# Side-chain substitutions in a minibinder against a Nudix hydrolase domain

The target was a Nudix hydrolase domain-containing protein from Hyphomicrobiales, and the sequence used may represent a single domain of it.

Target sequence: MSTEDLTKEVKVERTEESNDPAAQPLRPKDASTLLILDRKPDGSLHLLMGKRHMAHKFMPGKFVFPGGRVDSDDSRAKYVRDYHPDVLTKLNYDKKQIKTESRLRALAVAAIRETYEEAGIFIGCKADENTGPIGPGFEAFDELGIQLDLEPMRYVARAITPPGRTRRFDARFFAVWADQIAHKLETGVGPTDELEELQWLPIEQCKELDLPRITLAVLTDLEHRLANDPDLSPDGPVPYYYWKNDSFAREEI

The starting design, a helical minibinder of 63 residues: FSEKVMKSFEELLAYYKEKGESIEDFEQETYEILQDKMDDDEVDKKTDEELDEMARELIAEYL

Predicted structure:
Amino acid sequence: MSTEDLTKEVKVERTEESNDPAAQPLRPKDASTLLILDRKPDGSLHLLMGKRHMAHKFMPGKFVFPGGRVDSDDSRAKYVRDYHPDVLTKLNYDKKQIKTESRLRALAVAAIRETYEEAGIFIGCKADENTGPIGPGFEAFDELGIQLDLEPMRYVARAITPPGRTRRFDARFFAVWADQIAHKLETGVGPTDELEELQWLPIEQCKELDLPRITLAVLTDLEHRLANDPDLSPDGPVPYYYWKNDSFAREEI
Amino acid sequence: FSEKVMKSFEELLAYYKEKGESIEDFEQETYEILQDKMDDDEVDKKTDEELDEMARELIAEYL
């Protein structure tokens, strides 16, 4: 998905009904999304997706990746290993509203917390060292002896919602391999009733779903990165999409 | 301030007293509590500078 196609989509939305040009631009909220990757023995790549309940107001019945807003409580979560240094360096780029080291870690913590809340998937490890309680939202992890580990998290994209939308996010996209799943709830979904089911889908099939165009761009970029970097090295390029000068811009972090 | 804001702030205050973090970090983390825990309608009407001042005012009431 080119920046020209993304720009055209935004301009069509603005001329038809989506925006109030008199409204003050909203401050984007920090959000995180998690792409859980599984490479099958035949080499094919699968991603974990969830289907929203048909009764939801936002994207009913659509497939989504787990994710949501960063919360200030995520900044005090405990973890046994920090980000890989190259990942941390890239997360420091153009931080916007992020002013603390703890908030940078909250980005990955939120991705893990939201994955549990929505999908019932525990990203973490059963480590020898006990760090004590993780923090708010992680009580189920504490009960199972699962601790957070930020080192396996890979930064794979960033996208900021254009101005003039009624909700705006500064979204960081993380990826992690499926071998980082320490536990799954027996219900097959998360406790928050956000999703009605989970599916592992080949990446080719994910790209055929009715997804937001920015999400399709992220998946296309990830597929391209993995063709040249099959282990998803921590220093790999991070595409960054944002609105500038009446069009989408794309950088590589 | 709401119950959500005050609960998170009191937890942060206890953490700050125990760990001895800098006042600058405490102020910035209080700002994050306001940004994330206040109603979006209220937060969206504030500038960064106004939220910073609200954070300092909250701290001053409890230190």
């Amino acid at each position: 998905m080119s920046t020209e196609d993304l720009t055209k989509e935004v301009k069509v939305e603005r001329t038809e009904e989506s925006n109030d040009p008199a409204a003050q631009p909203l401050r984007p909220k920090d959000a995180s999304t998690l792409l859980i990757l599984d490479r099958k023995p035949d080499g094919s790549l699968h991603l974990l997706m969830g289907k929203r309940h048909m009764a939801h107001k936002f994207m009913p019945g659509k497939f989504v990746f787990p994710g949501g807003r960063v919360d200030s409580d995520d900044s005090r979560a405990k973890y046994v290993r920090d980000y890989h240094p190259d990942v941390l360096t890239k997360l420091n780029y153009d931080k916007k509203q992020i002013k603390t080291e703890s908030r940078l870690r909250a980005l990955a913590v939120a991705a893990i917390r939201e994955t549990y809340e929505e999908a019932g998937i525990f990203i973490g490890c059963k480590a020898d060292e006990n760090t004590g309680p993780i923090g708010p939202g992680f009580e189920a992890f504490d009960e199972l002896g699962i601790q957070l580990d930020l080192e396996p998290m890979r930064y794979v994209a960033r996208a900021i919602t254009p101005p003039g939308r009624t909700r705006r996010f500064d979204a960081r996209f993380f990826a992690v391999w499926a071998d980082q799943i320490a536990h799954k709830l027996e219900t097959g979904v998360g406790p928050t009733d956000e999703l009605e089911e989970l599916q592992w889908l080949p990446i080719e099939q994910c790209k055929e779903l009715d997804l937001p165009r920015i999400t399709l761009a992220v998946l296309t970029d990830l597929e391209h990165r993995l063709a040249n970097d099959p282990d998803l090295s921590p220093d790999g390029p991070v595409p960054y999409y944002y609105w500038k000068n009446d069009s989408f811009a794309r950088e590589e972090i | 301030f709401s119950e959500k804001v005050m609960k998170s702030f009191e937890e942060l205050l206890a953490y700050y007293k125990e760990k001895g973090e800098s006042i600058e970090d405490f102020e910035q983390e209080t700002y994050e509590i306001l940004q994330d825990k206040m109603d979006d309608d209220e937060v969206d009407k504030k500038t960064d500078e106004e939220l910073d001042e609200m954070a300092r005012e909250l701290i001053a009431e409890y230190l």

The site on the target comprised helical residues S72, D73, R76, S102 and R103, strand residues K29 and R69, and loop residues L26, R27, V70, D71, Q97, K99 and T100. It was a polar surface, rich in arginine and lysine, with an acidic patch at D71 and D73.

All structures and effects on binding were computed from predicted models of the interface, not measured. Each variant was made from, and compared with, the best design so far, called the baseline.

## Q28->F

With Q28->F, in the binder's second helix, predicted affinity stayed about the same. The glutamine had rested against target K99 and T100, and the phenylalanine did likewise. Elsewhere, binder Y31 lost its hydrogen bond to target Q97. An aromatic ring can lie along the hydrocarbon part of a lysine, but here it apparently offered no net advantage. The starting design remained the baseline.

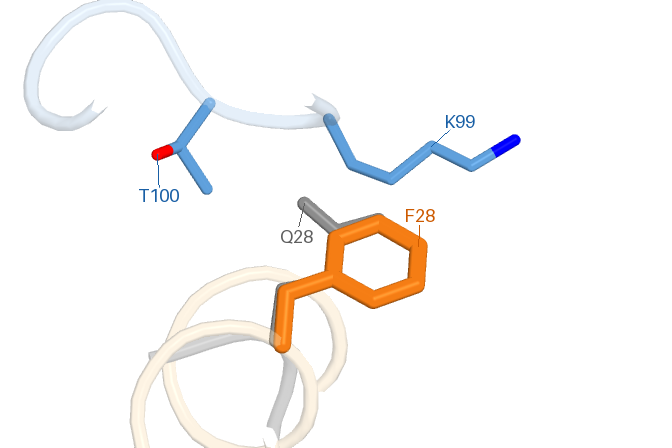
Q28->F beside target K99 and T100, with the old side chain in gray, the new one in orange and target residues in blue. Each close-up shows one of several predicted models, with close polar atoms joined by dashes; some don't hold up in repeat predictions, and the text doesn't count them.

## D40->R

The substitution D40->R, in the third helix, was predicted to impair binding severely. The aspartate had formed salt bridges with target R69 and R167, whereas the variant could not be placed reliably on the target. Reversing the charge probably turned attraction to these arginines into repulsion. D40 was retained.

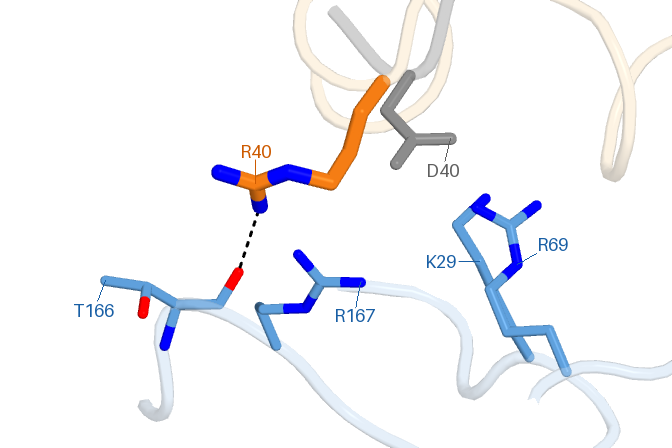
D40->R with target K29, R69, T166 and R167.

## E29->R + V43->E

Combining E29->R in the second helix with V43->E in the third gave a variant that came out behind in the prediction. Binder R29 preserved the hydrogen bond that the glutamate had made to target S102. Binder V43 had only grazed target R27 and K29, while E43 formed salt bridges with both, as well as a backbone hydrogen bond to R27.

Among other changes, binder Y15 left target R76 and binder Y31 lost its bond to target Q97. The contacts did not clearly explain the decline, and neither substitution was tested alone. New salt bridges were evidently no guarantee of a better design, and the pair was dropped.

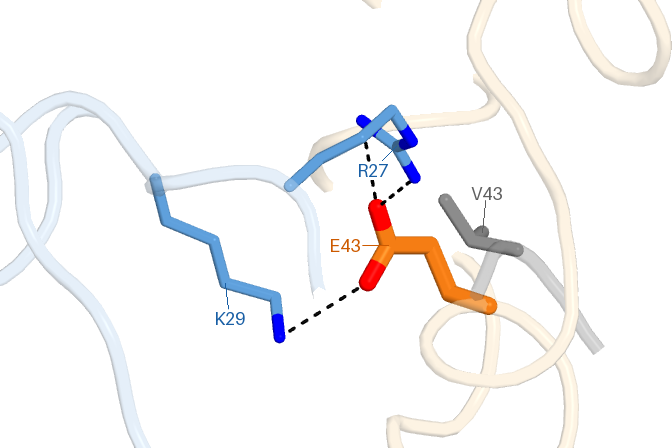
V43->E with target R27 and K29.

## Y15->R

Y15->R, in the first helix, left predicted binding essentially unchanged. The tyrosine had lain against target R76, but the arginine found no consistent partner. Other contacts shifted too: binder D40 gained a salt bridge to target K29, for example, and binder E11 was no longer close to target D73. Either the tyrosine contact was worth little, or these adjustments offset its loss. The baseline stayed as it was.

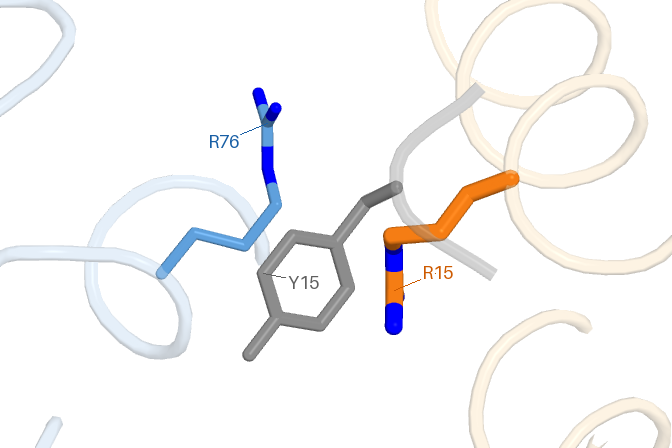
Y15->R with target R76.

## L51->W

Predicted affinity fell sharply with L51->W, in the fourth helix. The leucine had made only glancing contact with target R27, and the tryptophan variant had no dependable bound arrangement. The large indole may have crowded the interface or disturbed the packing of the binder's own helices, though the contacts could not settle this. The leucine was kept.

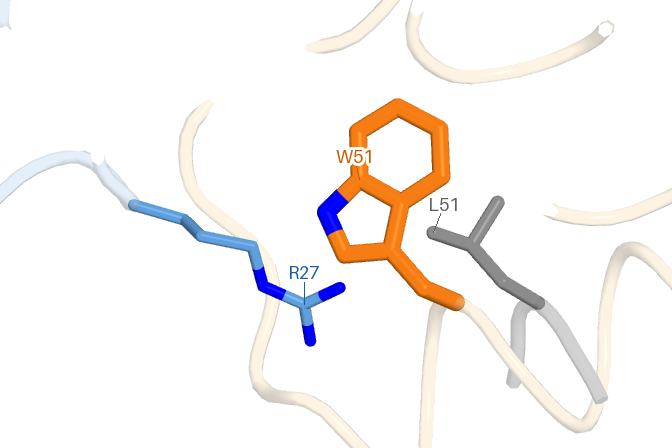
L51->W with target R27.

## Q28->D + D44->E

The variant carrying Q28->D in the second helix and D44->E in the third came out about level in the prediction. Binder D28 gained a salt bridge to target K99 but gave up the contact with T100. Binder E44 still lay against target L26 and made a backbone-to-backbone hydrogen bond with R27, but it only leaned on target K29, where the aspartate had formed a salt bridge. Gains and losses may have cancelled, and neither substitution was carried forward.

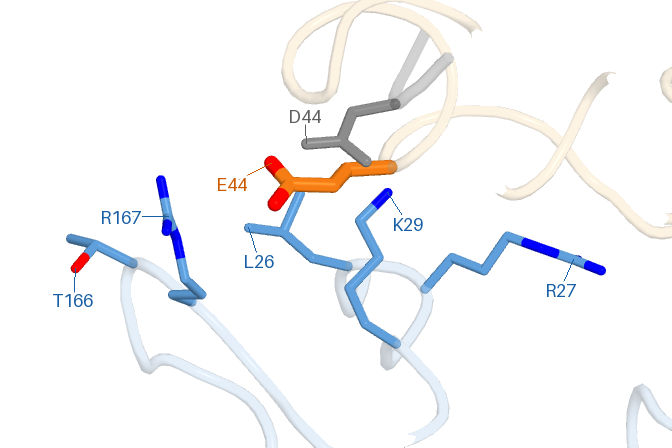
D44->E with target L26, R27, K29, T166 and R167.

## D36->W

With D36->W, in the second helix, the design was predicted to bind far worse. The aspartate had nestled against target D71 and S72, accepted a hydrogen bond from the S72 backbone and formed a salt bridge with target R103. With tryptophan, no trustworthy placement of the binder emerged. A bulky, neutral ring can reproduce neither polar interaction of that carboxylate, which probably accounted for the result. The variant was set aside.

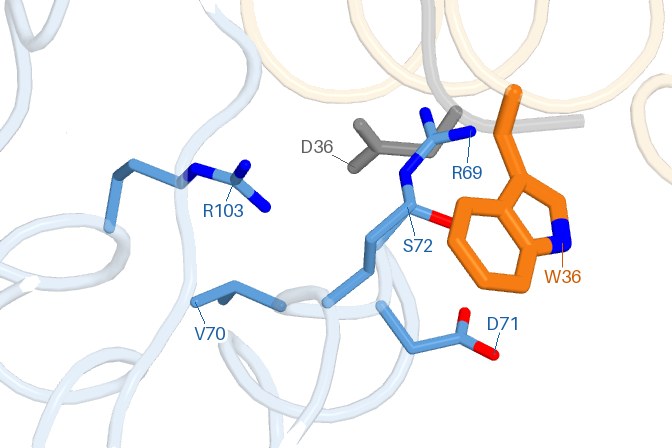
D36->W with target R69, V70, D71, S72 and R103.

## E32->A + D36->E

Together, the second-helix substitutions E32->A + D36->E were predicted to impair binding. Binder E32 had hydrogen-bonded to target T100 and lain against R103, whereas the alanine hardly reached the target. Binder E36 kept the bond to the backbone of target S72 and added one to its side chain, but it lost the salt bridge to target R103 and brought its charge close to target D71.

The binder also shifted, with its Q28 leaving target K99 and T100. The longer acid may have fitted position 36 poorly, although its effect could not be separated from that of the alanine. Neither was adopted.

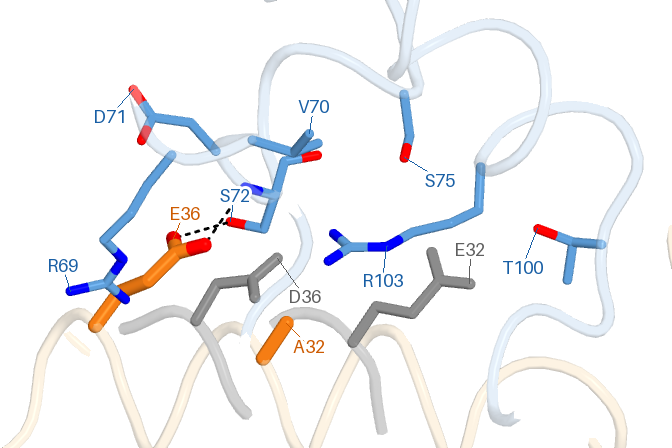
E32->A + D36->E with target R69, V70, D71, S72, S75, T100 and R103.

## D48->L

D48->L, in the fourth helix, came out far behind in the prediction. The aspartate had made a salt bridge with target R27 and a hydrogen bond with target Q97. Leucine is similarly branched but can supply neither interaction, and the variant's position on the target became uncertain. This suggested that the polar chemistry mattered, particularly the charge facing the arginine. D48 stayed.

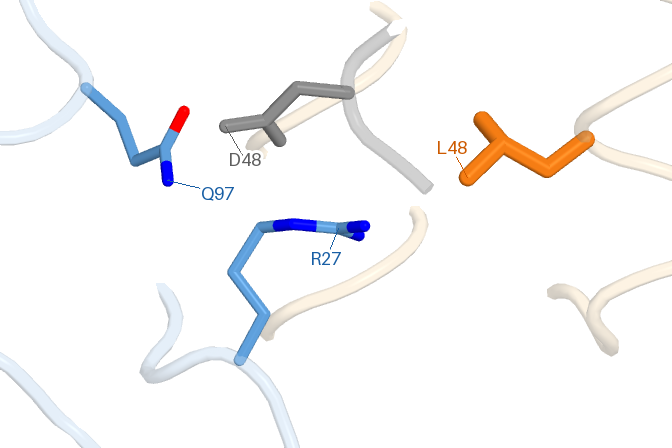
D48->L, with the variant laid onto the earlier design's pose, beside target R27 and Q97.

## E11->A

Predicted affinity rose with E11->A, in the first helix. The glutamate had sat close to target D73, one negative charge beside another, while the alanine made no lasting target contact. Relief of that repulsion was the likely benefit, and the gain came even though binder Y31 and D48 lost their hydrogen bonds to target Q97. A substitution can therefore help without adding a contact. This variant became the baseline.

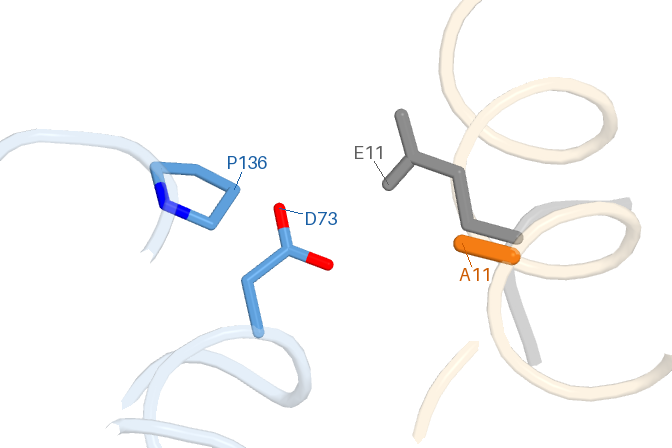
E11->A with target D73 and P136.

## L12->A

Adding L12->A at the next position of the first helix was predicted to impair binding greatly. In the baseline, the leucine had rested on target R76, and after its truncation the complex could not be modelled with confidence. In this sequence, the leucine may have supported the interface, the binder's own fold or both. The baseline continued with E11->A alone.

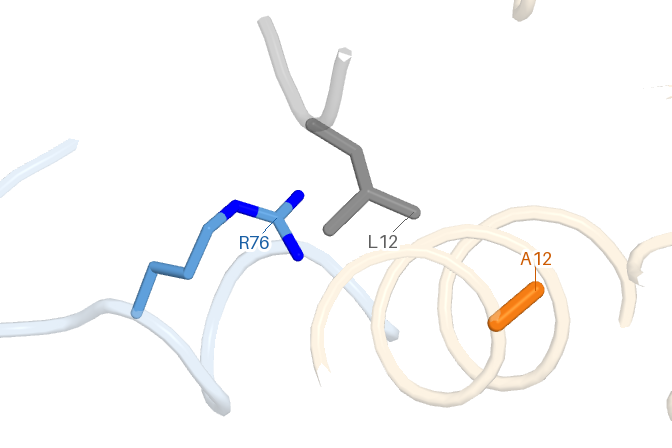
L12->A, with the variant laid onto the earlier design's pose, beside target R76.

## D40->N

The third-helix variant D40->N was predicted to bind much worse. The baseline's salt bridge to target R69 became a hydrogen bond, and the asparagine also lay against target R167. Asparagine is almost the same size as aspartate but neutral, so this was a fairly clean test of charge. Taken with D40->R, it implied that the position needed a negative charge, and the aspartate was kept.

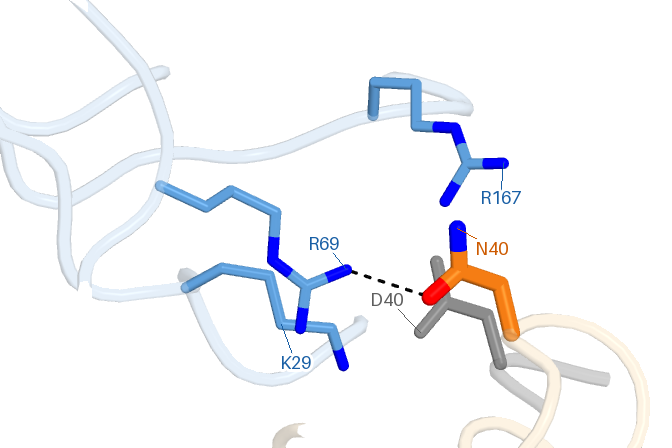
D40->N with target K29, R69 and R167.

## Q35->N + D36->K

With Q35->N + D36->K, both in the second helix, predicted affinity fell steeply. Binder Q35 had only skimmed the target, while N35 hydrogen-bonded to target R27 and K29. Binder K36 formed a salt bridge with target D71 but lost the aspartate's links to the target's S72 backbone and R103. Farther away, binder S8 and E29 lost their hydrogen bonds to target D73 and S102, respectively.

The loss of D36 was a plausible cause, consistent with the other variants at that position, but a contribution from N35 could not be excluded. Both substitutions were discarded.

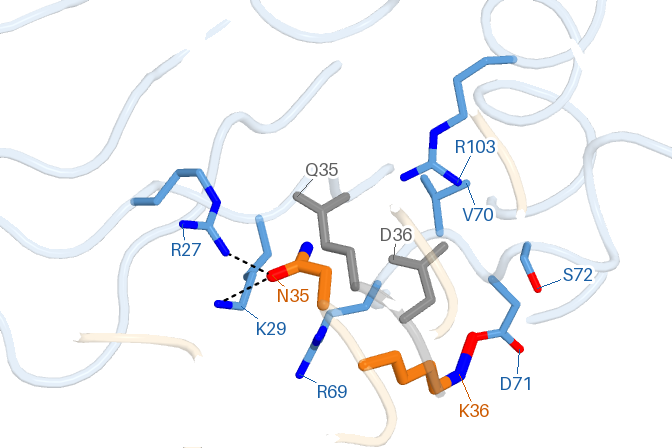
Q35->N + D36->K with target R27, K29, R69, V70, D71, S72 and R103.

## E32->D

E32->D, in the second helix, was predicted to improve binding. The baseline's glutamate lay against target R103 and so did the aspartate, leaving the gain unexplained by the contacts. Possibly the shorter, less flexible side chain held the same negative charge in a better position near the arginine. The substitution joined E11->A in the baseline.

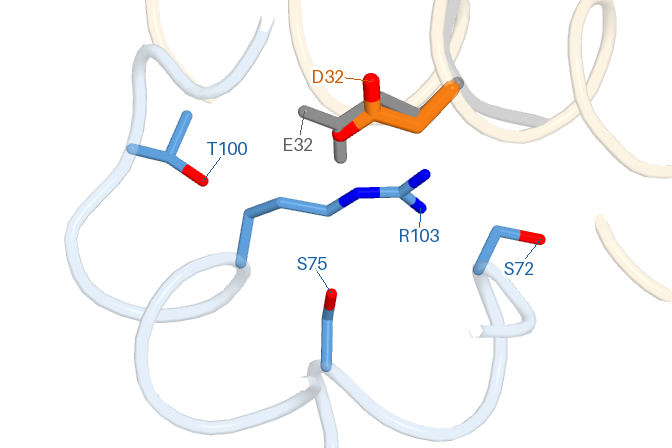
E32->D with target S72, S75, T100 and R103.

## L12->A + Y15->D

The first-helix pair L12->A + Y15->D came out ahead in the prediction. Both the leucine and the tyrosine had pressed against target R76, whereas their smaller replacements only brushed it. Binder D15 may have offered longer-range attraction to that arginine, but no salt bridge appeared, and the contacts did not account for the improvement.

L12->A had been strongly unfavorable earlier, so its effect seemed to depend on context. That context now included both Y15->D and E32->D, and Y15->D was never tested alone, so no single substitution could take the credit. The pair was carried forward together.

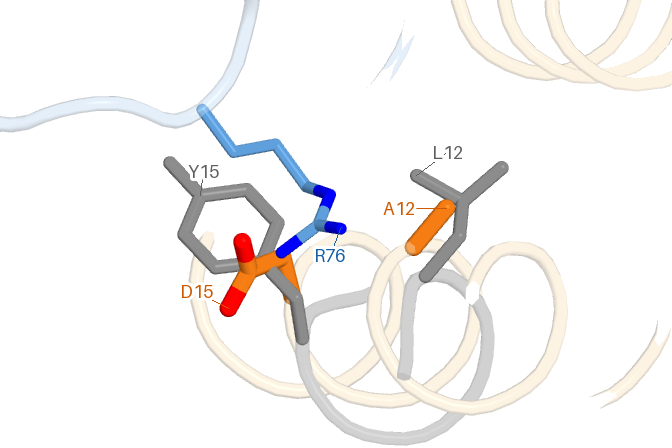
L12->A + Y15->D with target R76.

## The resulting design

The best design overall carried E11->A + L12->A + Y15->D + E32->D. It was predicted to bind far better than the starting design, and its interface was modelled with confidence.

Final sequence: FSEKVMKSFEAALADYKEKGESIEDFEQETYDILQDKMDDDEVDKKTDEELDEMARELIAEYL

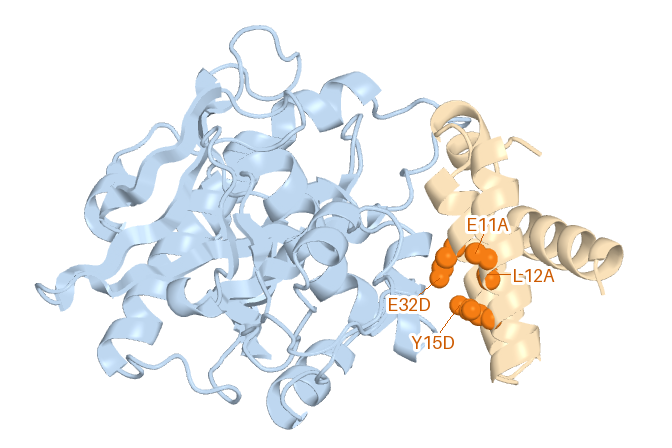
The whole final complex, with the target in pale blue, the binder in pale orange and the side chains that differ from the start as orange spheres.

## What this target wants from a binder

The predictions favored short acidic side chains facing the target's basic residues. The clearest cases were binder D36, which joined target R103 and the S72 backbone, binder D40 opposite target R69, and binder D48 opposite target R27. Every variant that replaced one of these was predicted to bind worse. At binder position 32, beside target R103, aspartate was also preferred to glutamate.

Around these positions in the final model, binder D44 paired with target K29, the backbone of binder V43 and K46 hydrogen-bonded to target R27, and binder Q28 lay against target K99 and T100 at a position that tolerated quite different side chains. The target's acidic patch was met by different chemistry. Binder K37 paired with target D71 and D73, and binder S8 hydrogen-bonded to D73, although neither was varied. At binder position 11, alanine was favored over an acid.

The predictions argued against a negative charge close to target D73, the removal or reversal of the key aspartates' charges, and tryptophan at binder positions 36 or 51. Near target R76, they favored alanine at binder position 12 only in the design that also had aspartates at positions 15 and 32, so those residues are best treated as a set.